One tyrosine stands out on the face this binder has to cover: a broad aromatic ring with a polar tip, surrounded by arginines, glutamates and small alanines. The target is a bacterial DUF433 domain-containing protein, and the binder is an 89-residue minibinder that lays a loop, a helix and three strands against it.

Target sequence: MAPYVERNTQGTLVVAGSRVSVGSVVRAFWTGETPETICQAFPALSLEQVYGAIAYYLAHRPEVDAEIATYDTEVTRLREAARMRNADLRSRLTAAQPARP

Starting binder: GLPFADDFESPEEVVRLVRSYKRVYGDALRITLDIIEEDGEYNVLLEFENLETGEVHVRVFRVSKEFAKEVLEKLSKRFELEDVQPFSQ

This is the structural model for those sequences.
Amino acid sequence: MAPYVERNTQGTLVVAGSRVSVGSVVRAFWTGETPETICQAFPALSLEQVYGAIAYYLAHRPEVDAEIATYDTEVTRLREAARMRNADLRSRLTAAQPARP
Amino acid sequence: GLPFADDFESPEEVVRLVRSYKRVYGDALRITLDIIEEDGEYNVLLEFENLETGEVHVRVFRVSKEFAKEVLEKLSKRFELEDVQPFSQ
Repeated sequence: MAPYVERNTQGTLVVAGSRVSVGSVVRAFWTGETPETICQAFPALSLEQVYGAIAYYLAHRPEVDAEIATYDTEVTRLREAARMRNADLRSRLTAAQPARP
Repeated sequence: GLPFADDFESPEEVVRLVRSYKRVYGDALRITLDIIEEDGEYNVLLEFENLETGEVHVRVFRVSKEFAKEVLEKLSKRFELEDVQPFSQ
């Protein structure tokens, strides 16, 4: 045994024994961060776990890339919903303040 | 839903996460917090931008209203947050 990656109860690829998604580690890896820097940014992970997640990614790129794309789509939807709510709130606050002579 | 969300057990775990990003990126870190309610649950979006490189990490989790309020309170007290009113009244 000794997988570095597992799926949690929601079906997300996570670093085994942690709550950190493989996609989060891979995204940092894509930007050129060293495994040591990644480890510092993800305090729940050991350096071994970070290297293991990267190795898994390199061996299973299509699976991990697809999961990251799905995650990004959902994040984009949530961010747009947040932007629309904030724009609506700002509009109502502006309309409620009468002009000064 | 959001099947890829992080699974935090407490608001304190979220504070520790933010501190780890702050330790790594220092003064170059920009933090954005958004909270979106869906079907009685709250999606908390934390965006960590490294202003030196332009790199962005997004962490998302789904929690109760009270958990989200506590996260907002604890983070607002300890860190400068870039964004608008997640719990607009």

The tyrosine is the target's Tyr71. Near it lie Glu74 and Val75, with Arg77, Leu78 and Arg79 further along, Arg19 off to one side, and Phe42 beside Gln40 and Ala41. Each round below makes substitutions in the current best design, the parent. Every structure here is a computer model, and whether a change helps or hurts binding is likewise a computed prediction that no experiment has checked.

## Round 1: positions 4 and 37

The changes are phenylalanine 4 to methionine and glutamate 37 to lysine. In the parent, the backbone of Phe4, in the binder's first loop, hydrogen-bonds to the target's Thr12. Glu37, on strand 1, only grazes the target's Arg85.

The complex between the target and this double variant is predicted to bind less tightly than the parent, which stays in place. The model doesn't settle on a reliable arrangement, so new contacts can't be read. One likely factor is charge: lysine 37 would put a positive group near Arg85.

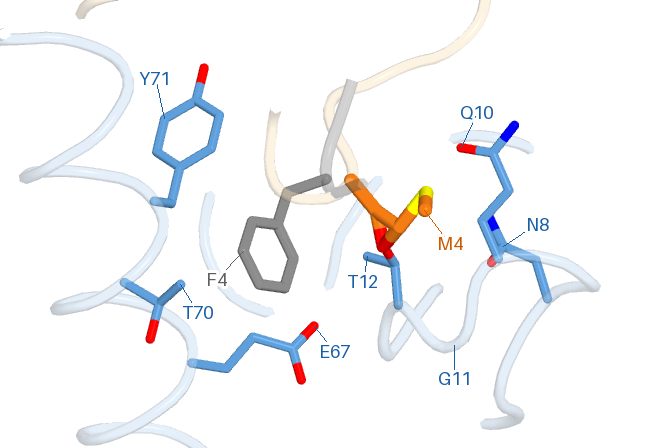
Phenylalanine 4 to methionine, with the old side chain in gray, the new one in orange and target residues including Thr12, Glu67 and Tyr71 in blue. Here and below, any dashes link polar atoms that lie close in one sampled model; the discussion ignores those that don't recur across predictions.

## Round 2: positions 38 and 59

Here glutamate 38 becomes tyrosine and arginine 59 becomes aspartate. Glu38, on strand 1, forms a salt bridge with the target's Arg77, though it also sits near the like-charged Glu74. Arg59, on strand 3, lies against the target's Phe42.

The variant is predicted to bind the target much worse, and the parent is kept. Its interface is too uncertain to describe. Losing the charge that pairs with Arg77 probably contributes, but the two substitutions can't be separated.

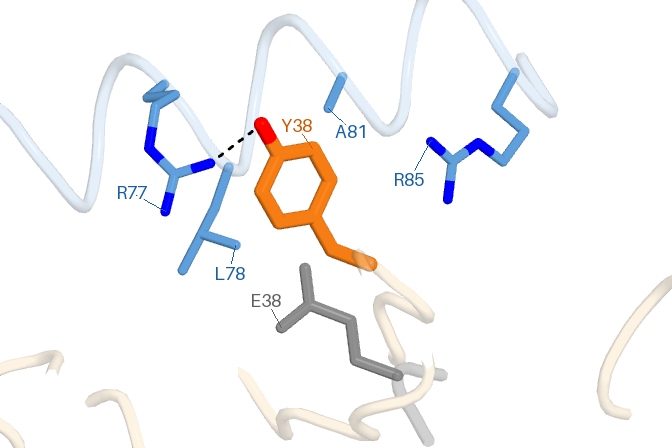
Glutamate 38 to tyrosine, with the target's Arg77, Leu78, Ala81 and Arg85.

## Round 3: positions 8, 23 and 38

Three substitutions arrive together: phenylalanine 8 to glutamine, arginine 23 to lysine, and glutamate 38 to methionine. Phe8 makes slight contact with the target's Arg19, Arg23 has no lasting contact, and Glu38 holds its salt bridge to Arg77.

Predicted binding after these changes is worse than the parent's, so none is carried forward. Again the modelled contacts are unreliable. Methionine, like tyrosine before it, can't pair with Arg77's charge, which may be part of the cost.

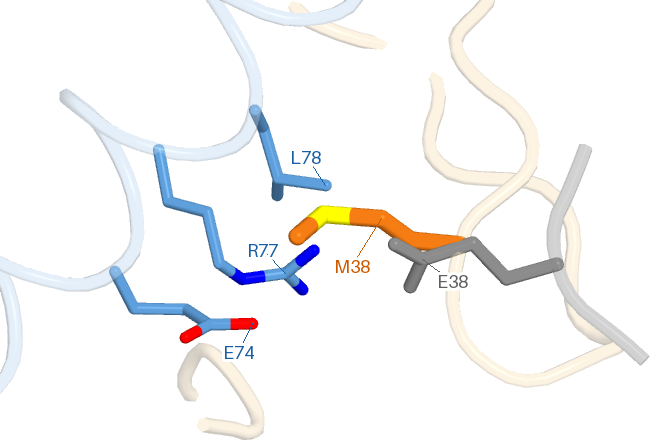
Glutamate 38 to methionine, laid onto the earlier design's pose, with the target's Glu74, Arg77 and Leu78.

## Round 4: positions 4 and 37 again

Phenylalanine 4 and glutamate 37 both change to proline. The parent is still the starting design, so what's at stake is Phe4's backbone bond to Thr12 and Glu37's light touch on Arg85.

The complex with this variant is predicted to bind far less tightly than the parent, which remains. No dependable contacts emerge. Proline has no backbone NH to offer and often disrupts strands, so proline 37 is a plausible culprit, though this round doesn't isolate it.

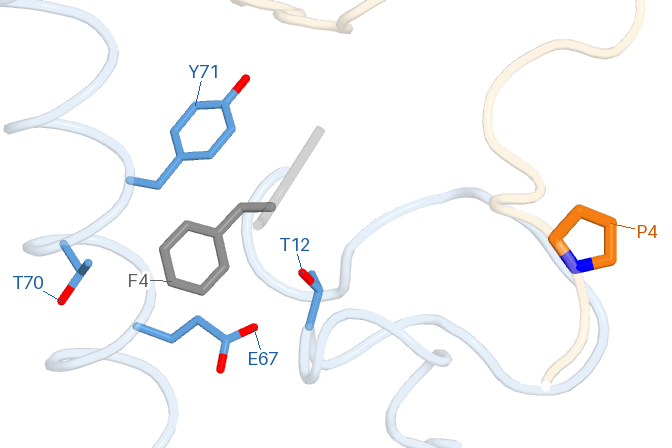
Phenylalanine 4 to proline, laid onto the earlier design's pose, with the target's Thr12, Glu67, Thr70 and Tyr71.

## Round 5: positions 13 and 23

Glutamate 13 becomes arginine and arginine 23 becomes lysine, both on helix 1. Glu13 forms a salt bridge with the target's Arg19; Arg23 still has no steady partner.

The variant is expected to bind the target worse, and the parent holds. The new interface can't be trusted in detail, but arginine 13 would swap an attraction to Arg19 for a repulsion, a likely reason for the loss.

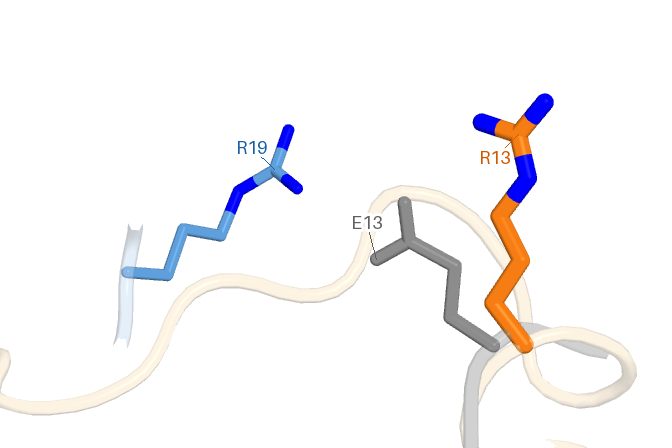
Glutamate 13 to arginine, laid onto the earlier design's pose, with the target's Arg19.

## Round 6: positions 13 and 45

Now glutamate 13 becomes leucine and leucine 45 becomes lysine. Glu13 is the partner of Arg19, while Leu45, on strand 2, nestles against the target's Leu78 and Arg79.

Computed binding is far worse than the parent's, and neither change is kept. The model gives no clear replacement contacts. Lysine 45 would bring a positive charge to a greasy spot beside Arg79, and leucine 13 can't pair with Arg19; either could hurt.

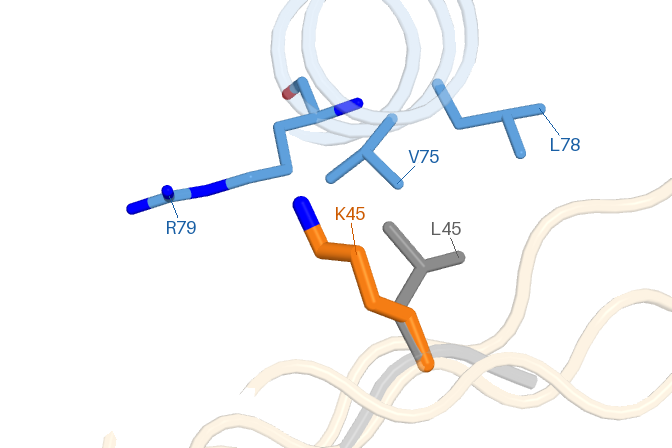
Leucine 45 to lysine, laid onto the earlier design's pose, with the target's Val75, Leu78 and Arg79.

## Round 7: positions 4, 38 and 84

The set is phenylalanine 4 to histidine, glutamate 38 to aspartate, and valine 84 to phenylalanine. Phe4 has its backbone bond to Thr12, Glu38 its salt bridge to Arg77, and Val84, in the tail loop, rests on the target's Asn86.

The complex with this triple variant is predicted to bind less tightly than the parent, which stays. Its contacts are unresolved. Aspartate keeps the negative charge but is shorter, so it may reach Arg77 less well.

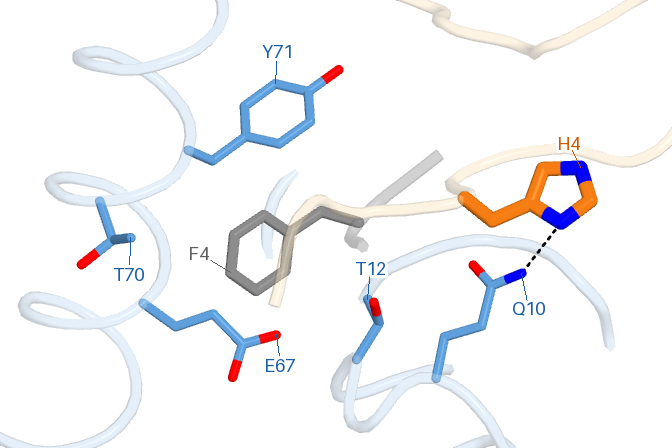
Phenylalanine 4 to histidine, with target residues including Gln10, Thr12, Glu67 and Tyr71.

## Round 8: positions 58 and 59

Two neighbors on strand 3 change: valine 58 to proline and arginine 59 to lysine. Val58 hydrogen-bonds to Tyr71 through its backbone and packs against Val75. Arg59 lies on Phe42.

This variant is predicted to bind the target much better, and it becomes the parent with both substitutions. Proline 58 keeps the backbone bond and now covers Arg27, Tyr71 and Val75. Lysine 59 hydrogen-bonds to Ser24, and the binder's Asp6 gains a hydrogen bond to Tyr71. Proline's compact, nonpolar ring probably suits Tyr71, though lysine 59 may share the credit.

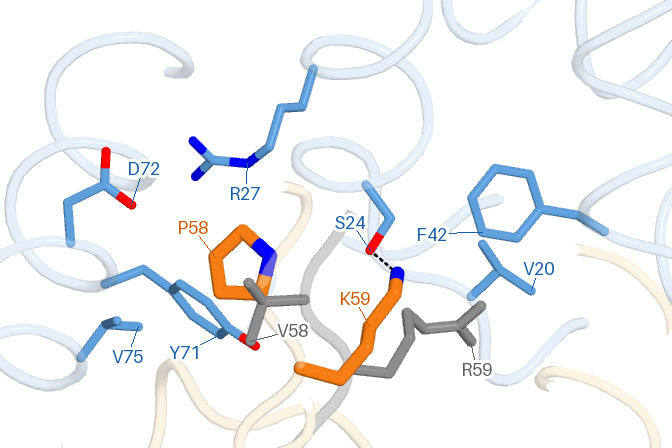
Valine 58 to proline and arginine 59 to lysine, with target residues including Ser24, Arg27, Phe42, Tyr71 and Val75.

## Round 9: positions 8, 23 and 57

Phenylalanine 8 becomes leucine, arginine 23 becomes glutamate, and histidine 57 becomes asparagine. In the new parent, Phe8 has no steady contact, Arg23's side chain hydrogen-bonds to the backbone of the target's Gln40, and His57 packs on Arg27 and Ala28.

Binding is predicted to be worse than the parent's, so all three are dropped. The binder shifts on the target: glutamate 23 touches nothing lasting, asparagine 57 keeps only Arg27, and Asp6 loses Tyr71. Asparagine's smaller side chain may explain the lost Ala28 contact.

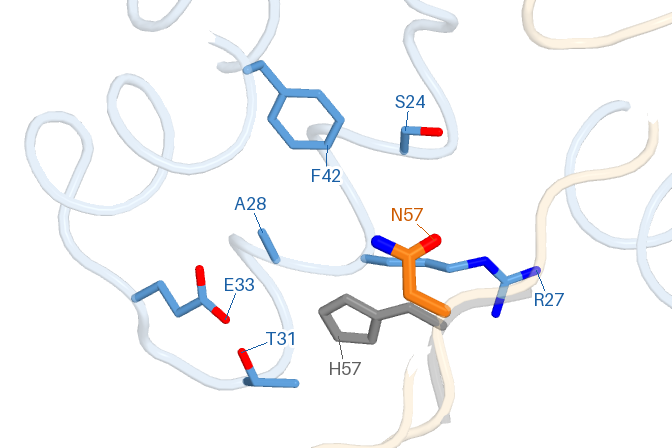
Histidine 57 to asparagine, with target residues including Arg27, Ala28, Thr31 and Phe42.

## Round 10: positions 80 and 83

In the tail loop, glutamate 80 becomes lysine and aspartate 83 becomes glycine. Glu80 has no steady contact; Asp83 lightly touches the target's Arg90.

The complex with this variant is predicted to bind less tightly than the parent, which is retained. Lysine 80 and glycine 83 find no lasting partners, and Arg23 loses its bond to Gln40. Removing negative charge near Arg90 may matter, but the contacts explain little.

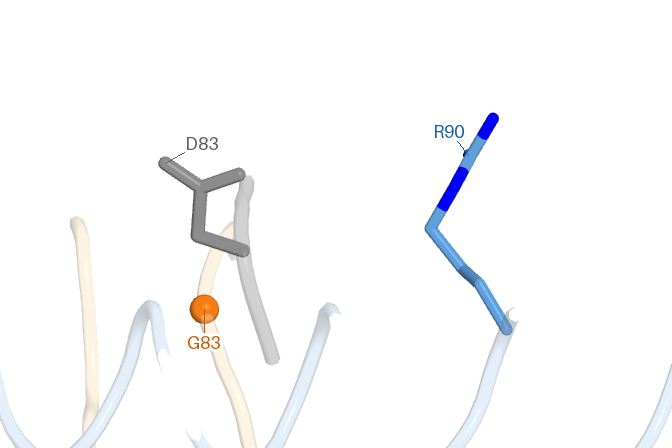
Aspartate 83 to glycine, with the target's Arg90.

## Round 11: positions 5 and 21

Alanine 5 becomes valine and tyrosine 21 becomes phenylalanine. Ala5, in the first loop, just reaches Thr12 and Tyr71. Tyr21, on helix 1, brushes Phe42.

The variant is predicted to bind the target better, and both substitutions join the parent. Phenylalanine 21 now packs on Ala41 and Phe42, while valine 5 adds only a faint touch on Gln10. Dropping the hydroxyl likely suits this greasy pocket, even though Arg23's bond to Gln40 is lost.

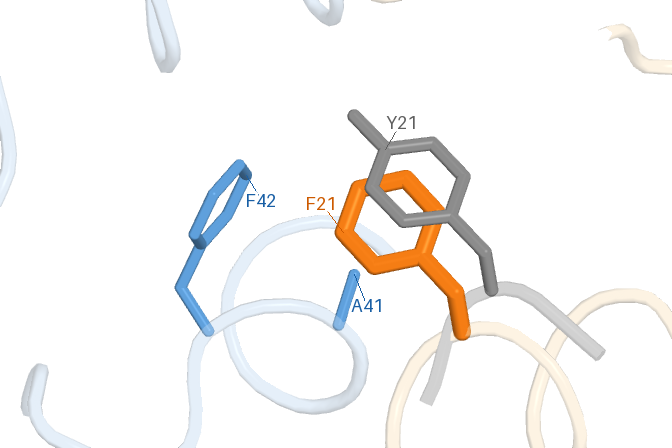
Tyrosine 21 to phenylalanine, with the target's Ala41 and Phe42.

## Round 12: positions 5, 9 and 21

Valine 5 becomes phenylalanine, glutamate 9 becomes leucine, and phenylalanine 21 becomes isoleucine. Val5 has its light contacts, Glu9 pairs with Arg19, and Phe21 covers Ala41 and Phe42.

Predicted binding falls below the parent's, and the parent stands. Phenylalanine 5 reaches Glu74, but leucine 9 keeps only packing on Arg19, and isoleucine 21 barely meets Ala41. The lost charge pairing and lost aromatic ring are both plausible causes.

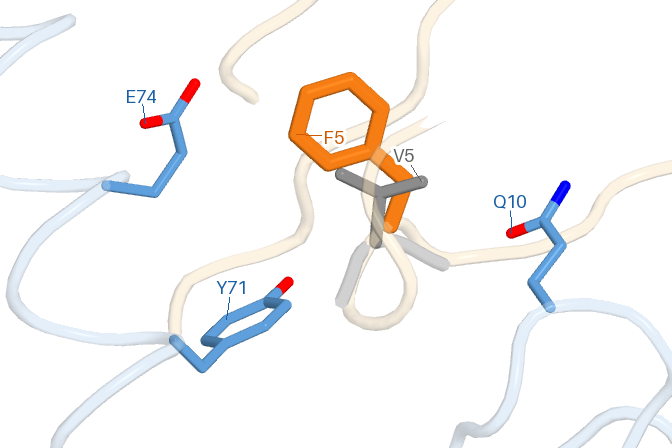
Valine 5 to phenylalanine, with the target's Gln10, Tyr71 and Glu74.

## Round 13: positions 3 and 6

Proline 3 becomes isoleucine and aspartate 6 becomes tyrosine. Pro3 has no steady contact, while Asp6 hydrogen-bonds to Tyr71 and packs against it.

The complex with this variant is predicted to bind much less tightly than the parent, which is kept. Tyrosine 6 turns to Arg19 and Val20, and isoleucine 3 just touches Thr12. Giving up the polar contact with Tyr71 is a likely part of the cost.

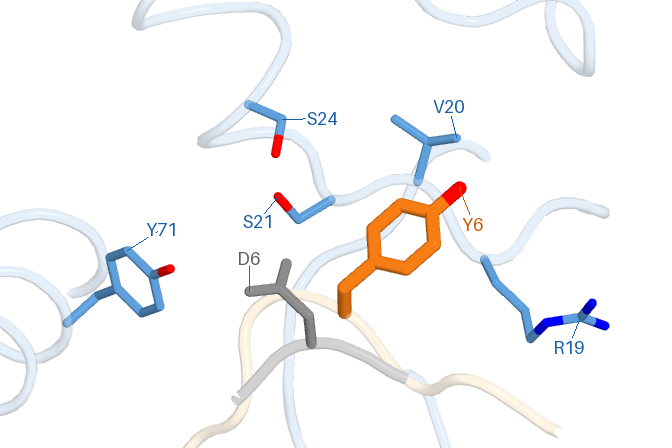
Aspartate 6 to tyrosine, with target residues including Arg19, Val20, Ser24 and Tyr71.

## Round 14: positions 2, 4 and 55

Leucine 2 becomes glycine, phenylalanine 4 becomes proline, and glutamate 55 becomes alanine. Leu2 has no steady contact, Phe4 now packs on Thr12 and Glu67, and Glu55, on strand 3, packs on Thr31.

The variant is expected to bind the target better, and all three substitutions enter the parent. Proline 4 covers Thr12, Glu67, Thr70 and Tyr71; alanine 55 still meets Thr31; Lys59 regains Phe42. Removing glutamate 55's charge, near Glu33 in the starting model, may also help. No single change can claim the gain.

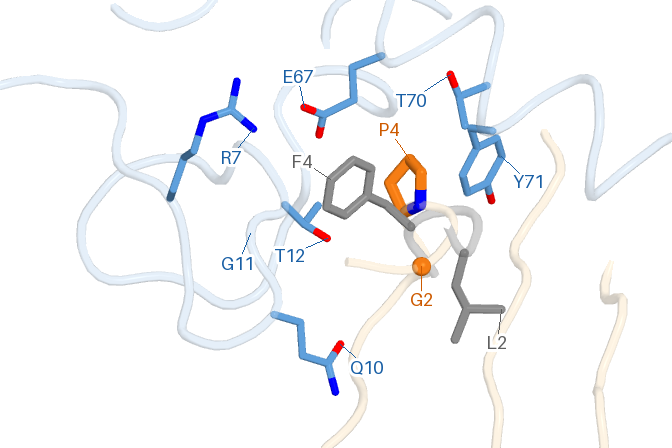
Phenylalanine 4 to proline and leucine 2 to glycine, with target residues including Thr12, Glu67, Thr70 and Tyr71.

## Round 15: positions 7, 36 and 60

Aspartate 7 becomes glutamine, isoleucine 36 becomes valine, and valine 60 becomes isoleucine. Asp7 packs on Arg19, Ile36 on Ala81 and Ala82, and Val60 on Tyr71, Val75 and Leu78, with a backbone bond to Tyr71.

Predicted binding is on par with the parent's, so the parent is left unchanged. Valine 36 keeps both alanines, isoleucine 60 adds Glu74, and glutamine 7 holds Arg19 only loosely. The swaps at 36 and 60 preserve greasy character, which fits a small net effect.

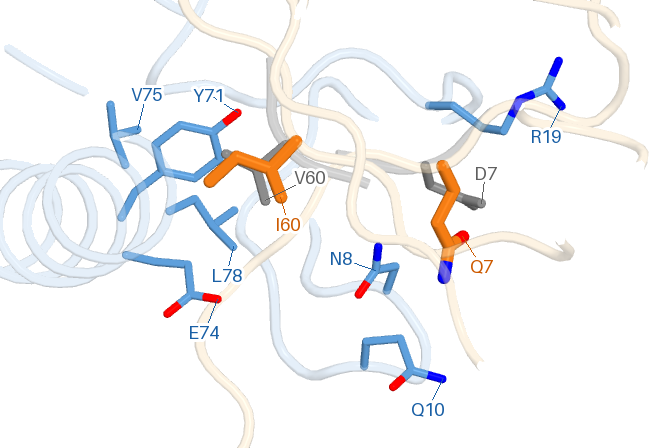
Valine 60 to isoleucine and aspartate 7 to glutamine, with target residues including Arg19, Tyr71, Val75 and Leu78.

## Round 16: positions 35 and 84

Isoleucine 35 becomes glutamate and valine 84 becomes leucine. Ile35, on strand 1, hydrogen-bonds to Arg85 through its backbone; Val84 skims Asn86.

The complex with this variant is predicted to bind less tightly than the parent, and neither change is adopted. Glutamate 35 gains a salt bridge to Arg92, but the binder shifts, the bond to Arg85 goes, and proline 4 loses Glu67. The new charge pair apparently doesn't repay those losses.

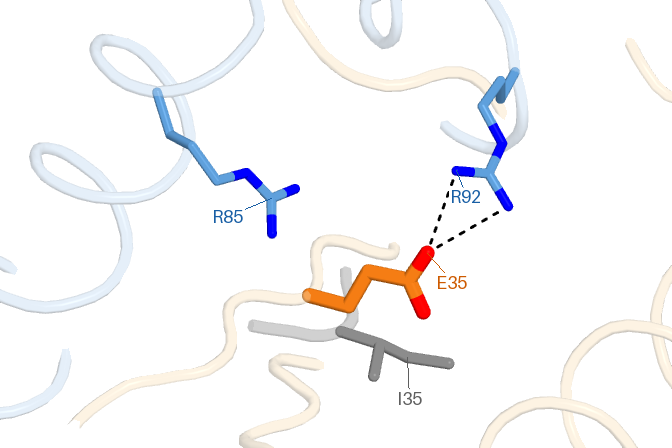
Isoleucine 35 to glutamate, with the target's Arg85 and Arg92.

## What this target wants from a binder

The best design is the parent left by round 14, predicted to bind far better than the starting binder. It carries glycine 2, proline 4, valine 5, phenylalanine 21, alanine 55, proline 58 and lysine 59.

Final binder: GGPPVDDFESPEEVVRLVRSFKRVYGDALRITLDIIEEDGEYNVLLEFENLETGAVHPKVFRVSKEFAKEVLEKLSKRFELEDVQPFSQ

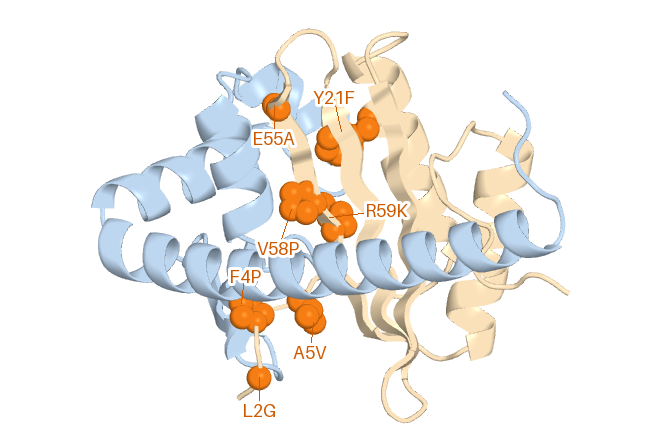
The whole final complex, with the target in pale blue, the binder in pale orange and the side chains that differ from the start as orange spheres.

Around Tyr71, the predictions favor compact, nonpolar side chains at 58 and 60, with aspartate at 6 for a hydrogen bond. Proline 4 belongs to the best design, yet the same residue appeared in a much weaker variant alongside proline 37, so its value seems to depend on its company.

Beside Ala41 and Phe42, position 21 appears to want an aromatic ring without a hydroxyl. Leucine 45 suits the greasy side of Leu78, and small hydrophobic residues at 36 suit Ala81 and Ala82.

The arginines call for acids. Glutamate 38 faces Arg77, and all three replacements tried there came in weaker variants; glutamates 9 and 13 lost out similarly near Arg19. Other substitutions always came along, so these are leanings, not proofs. The predictions advise against adding positive charge beside the arginines, burying a charge in the greasy patches, or trading away Asp6's contact with Tyr71.